Designing a nanobody against a rice dirigent protein

The target is a dirigent protein from Oryza, possibly a single domain of it: MARGLAVMSVLLFVLATTTKADMEGRSRPNALGNSLVPTHLHFYFHDKVTSPSPSAVRVVNPPNNTSLTFLGMVVVMDDPLTERPDPASKLVGHAQGMYVSSDQARIGFLQAMNIVLTAGSYNGSVVIVLGSNHISDIIHEMPILGGTGHFRFARGYAQARTYFLDPNGLDAIVEYNVYVFH

The starting nanobody, numbered sequentially along its chain, is: QVQLVESGGGSVQAGGSLRLSCAASGQIGGILAMGWFRQAPGKEREGVAALIIMKGKGYYADSVKGRFTVSLDNAKNTVYLQMNSLKPEDTALYYCAANKNGRIGPFKPEEYDYWGQGTQVTVSA

All structures and binding effects described here are computed, and none has been measured.

1. What happens when G29R puts a long, charged side chain into the binder's CDR1? The candidate is predicted to bind more weakly. Neither it nor the starting design settles into a reliable pose, so contacts cannot explain the difference. The starting design remains the incumbent, the best so far.

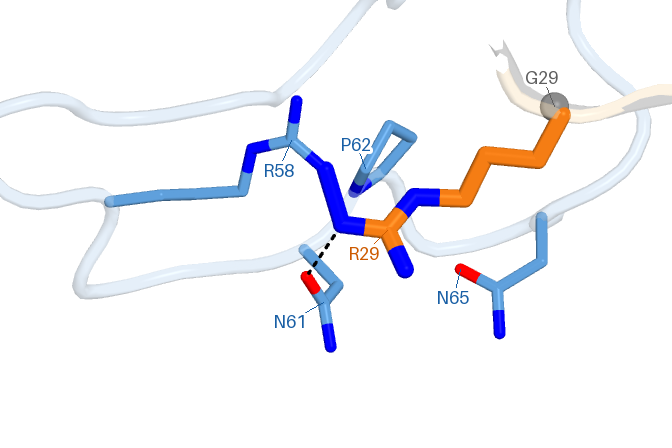
G29R is shown near target R58, N61, P62 and N65, with the old binder overlaid on the new pose, the old side chain gray, the new one orange and target residues blue. Dashes in these pictures mark polar contacts in a single prediction; some don't hold up in repeat predictions, and the text doesn't count them.

2. How does the binder respond to I53W, a large aromatic substitution in CDR2? Predicted affinity decreases. The pose is still uncertain, leaving the cause unknown, and I53 stays.

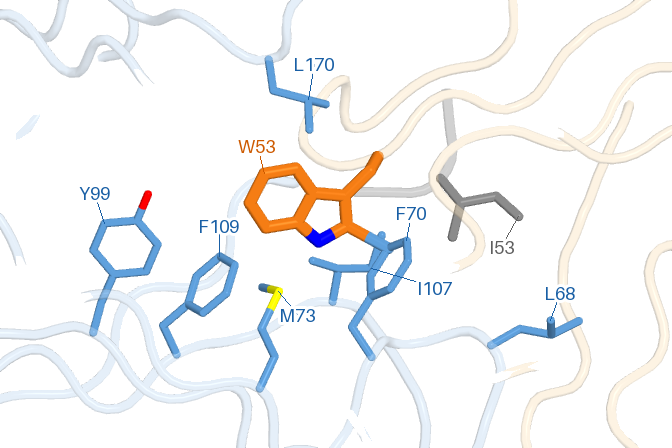
I53W is shown with target residues including L68, F70, M73 and F109.

3. And what of M54I, one position along? This substitution is predicted to be helpful, and the candidate becomes the incumbent. A credible pose now appears, with binder I54 resting against target F70 and M73. Isoleucine is branched and less flexible than methionine, which may suit this hydrophobic patch, although there is no dependable earlier pose for comparison.

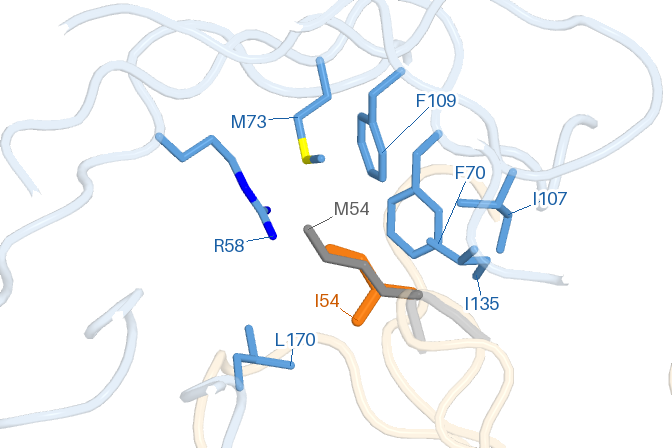
M54I is shown with target residues including F70, M73, I107 and F109.

4. What does G29S, a small polar addition to CDR1, do? It is predicted to be harmful and is dropped. Binder G29 grazes target P63, N64 and S67, whereas with serine the pose becomes uncertain. Glycine can adopt backbone angles that other residues find costly, and the loop may need that freedom.

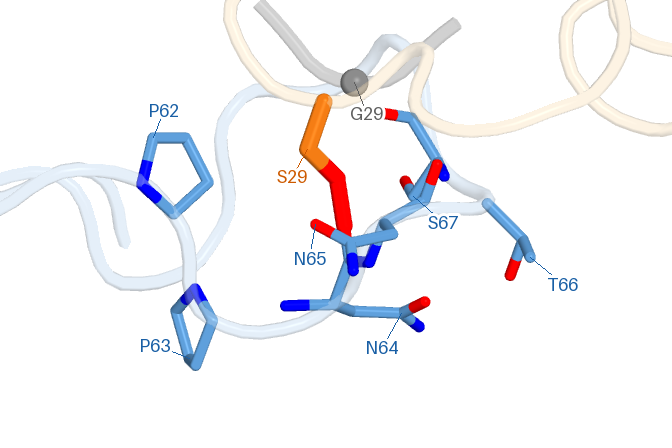
G29S is shown beside the target loop from P62 to S67.

5. Does branching matter when I104L swaps isomers in CDR3? Predicted affinity is about the same, so the incumbent stands. Binder I104 lies against target N168, G169 and L170 and shares a backbone hydrogen bond with N168. Leucine keeps only the G169 and L170 contacts, suggesting that the link to N168 contributes little.

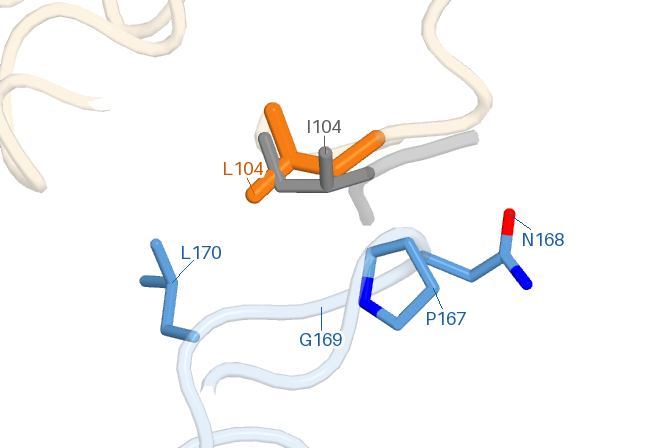
I104L is shown with target P167, N168, G169 and L170.

6. How does G30Y, which adds an aromatic ring to CDR1, fare? The candidate is predicted to bind more weakly and is set aside. Binder G30 brushes target P62 and F70, but the tyrosine version has no trustworthy pose. A broad, rigid ring may be hard to accommodate there.

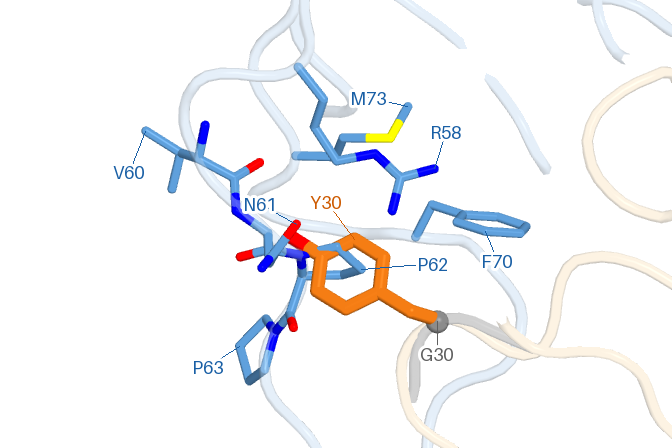
G30Y is overlaid on the earlier design's pose, with target residues including P62, P63 and F70.

7. What follows from K55H in CDR2? Predicted affinity increases, giving a new incumbent. Both lysine and histidine pack against target L165 and L170, but histidine also forms a hydrogen bond to the L170 backbone. Its compact, mostly uncharged ring plausibly suits these leucines while still offering a polar group. Elsewhere, binder I54 gains contact with target F109, and binder P106 with target N168.

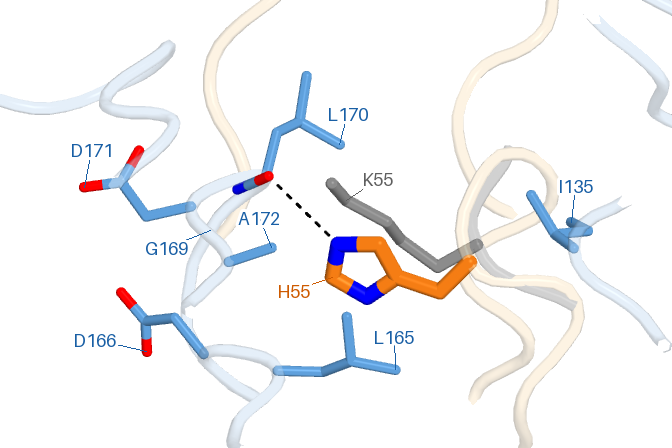
K55H is shown with target residues including L165, L170 and D171.

8. Returning to binder position 30, what does G30Q bring? It is predicted to be harmless but no real gain, and is not kept. Glycine only skims target P62 and P63, while glutamine hydrogen-bonds to the P62 backbone and leans on N64. Meanwhile binder I104 stops packing against target N168. A flexible polar side chain seems to fit where tyrosine does not, though new contacts need not raise predicted affinity.

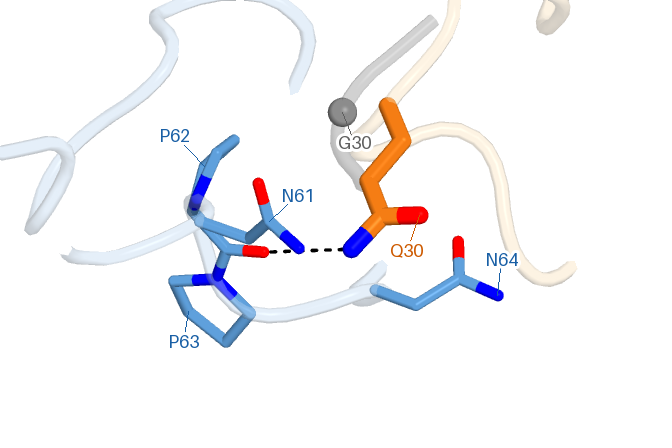
G30Q is shown with target N61, P62, P63 and N64.

9. How does G29S behave now that the incumbent carries H55? The candidate is predicted to bind far more weakly and is discarded. In this incumbent, binder G29 makes a backbone-to-backbone hydrogen bond with target N64, and serine again leaves no reliable pose. Such a close approach between main chains may depend on glycine's small size or flexibility.

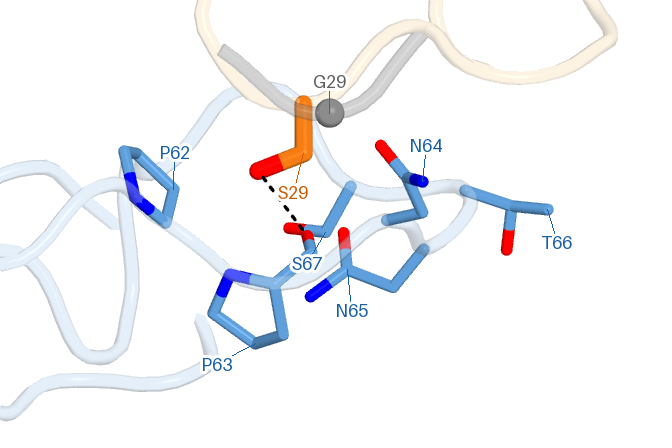
G29S is shown with target P63, N64, N65 and their neighbors.

10. What comes of enlarging a hydrophobic CDR1 residue with L32F? Predicted affinity hardly moves, and L32 stays. Leucine contacts target F70, and phenylalanine extends that to R58 and L170. The contacts do not explain why this wider reach earns nothing.

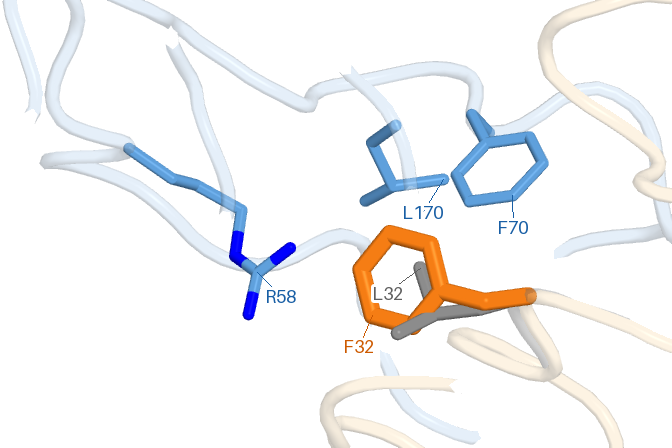
L32F is shown with target R58, F70 and L170.

11. What if I104T makes the CDR3 side chain smaller and more polar? The substitution is predicted to be harmless, though without benefit, so the incumbent is unchanged. Isoleucine's packing against target N168, G169 and L170 dwindles to a light touch on N168. Together with I104L, this suggests a tolerant position.

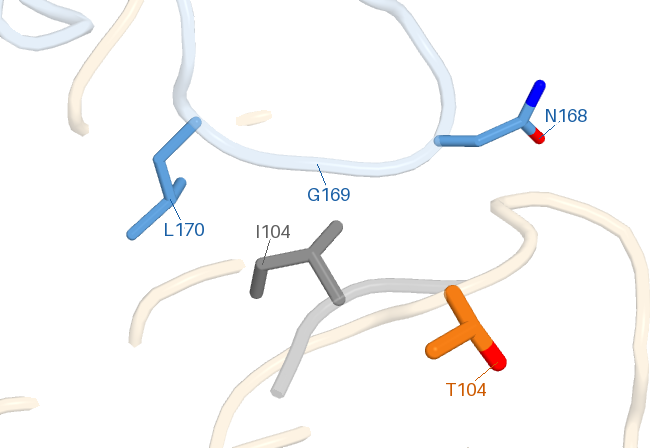
I104T is shown with target N168, G169 and L170.

12. What is the effect of G56L, which gives a CDR2 glycine a hydrophobic side chain? The candidate is predicted to bind more tightly and takes over as incumbent. Glycine scarcely reaches target I135, whereas leucine nestles against I107, I135 and S136. It probably covers nonpolar surface that was left exposed.

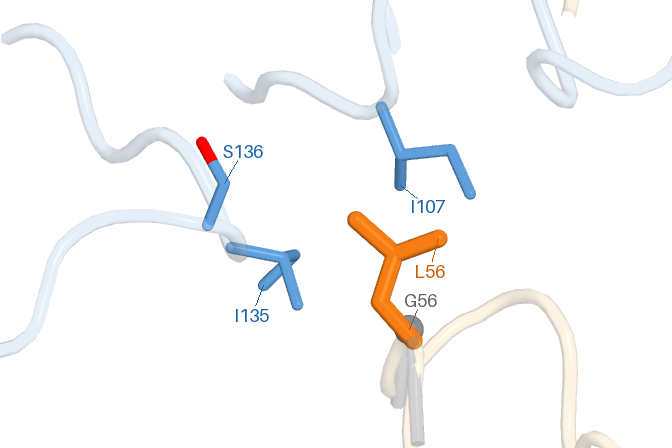
G56L is shown with target I107, I135 and S136.

13. How does I52R, a positive charge in CDR2, work out? It is predicted to be harmful, and I52 is retained. Isoleucine lightly touches target D166, P167, G169 and L170, while arginine hydrogen-bonds to the backbones of the first three. In the framework, binder N74 gains a hydrogen bond to the backbone of target A105, and binder N77 gains contact with target S67. However, binder H55 loses its hydrogen bond to target L170, and binder I54 and I104 lose their packing on target F109 and N168, respectively. The long arginine may shift the binder at a cost that outweighs its new bonds.

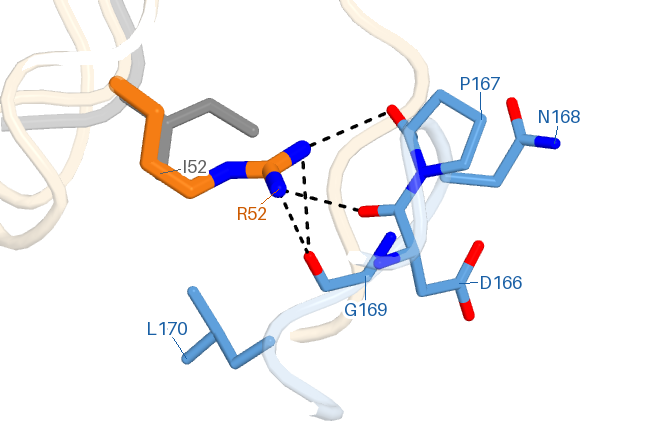
I52R is shown beside the target loop from D166 to L170.

14. What about a negative charge in CDR1, through G29E? Predicted affinity decreases, so the incumbent holds. Binder G29, here sharing a backbone hydrogen bond with target N65, gives way to a glutamate that packs against N64. Binder Q27 loses its contact with that asparagine, and binder K100 loses its hydrogen bond to it. Arginine, serine and glutamate all lower predicted affinity, which points to a need for glycine itself.

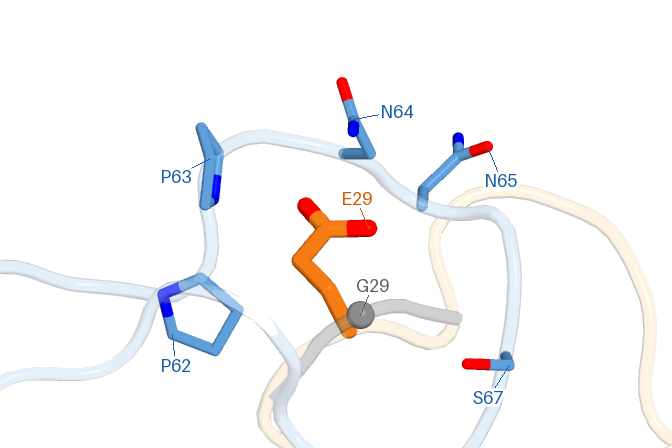
G29E is shown with target P62, P63, N64, N65 and S67.

15. What happens with G30Q+G105A, replacing glycines in CDR1 and CDR3 together? The pair is predicted to be helpful and is carried forward. Binder G30 only grazes target P62 and F70, whereas Q30 hydrogen-bonds to the P62 backbone and packs against P62 and N64. Binder G105 has no consistent contact, and alanine there just brushes target N168. Binder Y59 also gains a hydrogen bond to the backbone of target L165. Alanine might steady CDR3, but it is never tested alone, and G30Q is neutral only in an earlier incumbent, so neither can be given the credit.

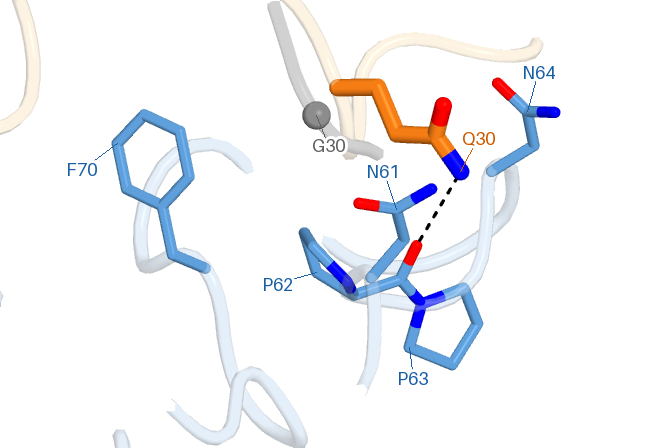
The G30Q part of the pair is shown with target N61, P62, P63, N64 and F70.

The best design overall carries G30Q+M54I+K55H+G56L+G105A. It has a confidently modelled interface and is predicted to bind far more tightly than the starting nanobody.

Its sequence is: QVQLVESGGGSVQAGGSLRLSCAASGQIGQILAMGWFRQAPGKEREGVAALIIIHLKGYYADSVKGRFTVSLDNAKNTVYLQMNSLKPEDTALYYCAANKNGRIAPFKPEEYDYWGQGTQVTVSA

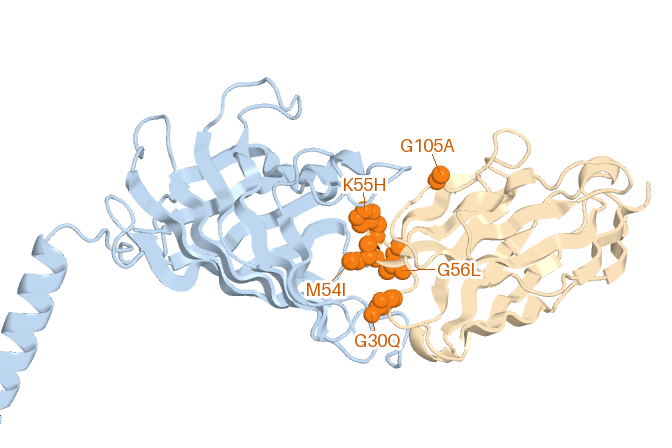
The whole final complex is shown with the target pale blue, the binder pale orange and the substituted side chains as orange spheres.

What does this target want from a binder? The predictions favor a largely hydrophobic CDR2. Binder I53 rests on target F70, I54 on F70, M73 and F109, and L56 on I107, I135 and S136. At binder position 55 they favor histidine, which both packs against the target's leucines and bonds to the L170 backbone. Binder K57 and Y59 extend this contact along target L165 and P167.

In CDR1, the predictions favor backbone pairing with the target's loop. Binder I28 bonds to target N64, and G29 to N64 and T66, while the flexible, polar Q30 reaches the backbone of P62. Binder K100 adds another hydrogen bond to N64, and framework residues N74 and N77 lie along target S67 to T69.

The predictions argue against replacing binder G29, and against tyrosine at 30, arginine at 52 and, with no pose to explain it, tryptophan at 53. Binder positions 32 and 104 tolerate the substitutions tried but gain nothing from them. Extra contacts alone do not ensure higher predicted affinity, particularly when they disturb those already made by CDR2.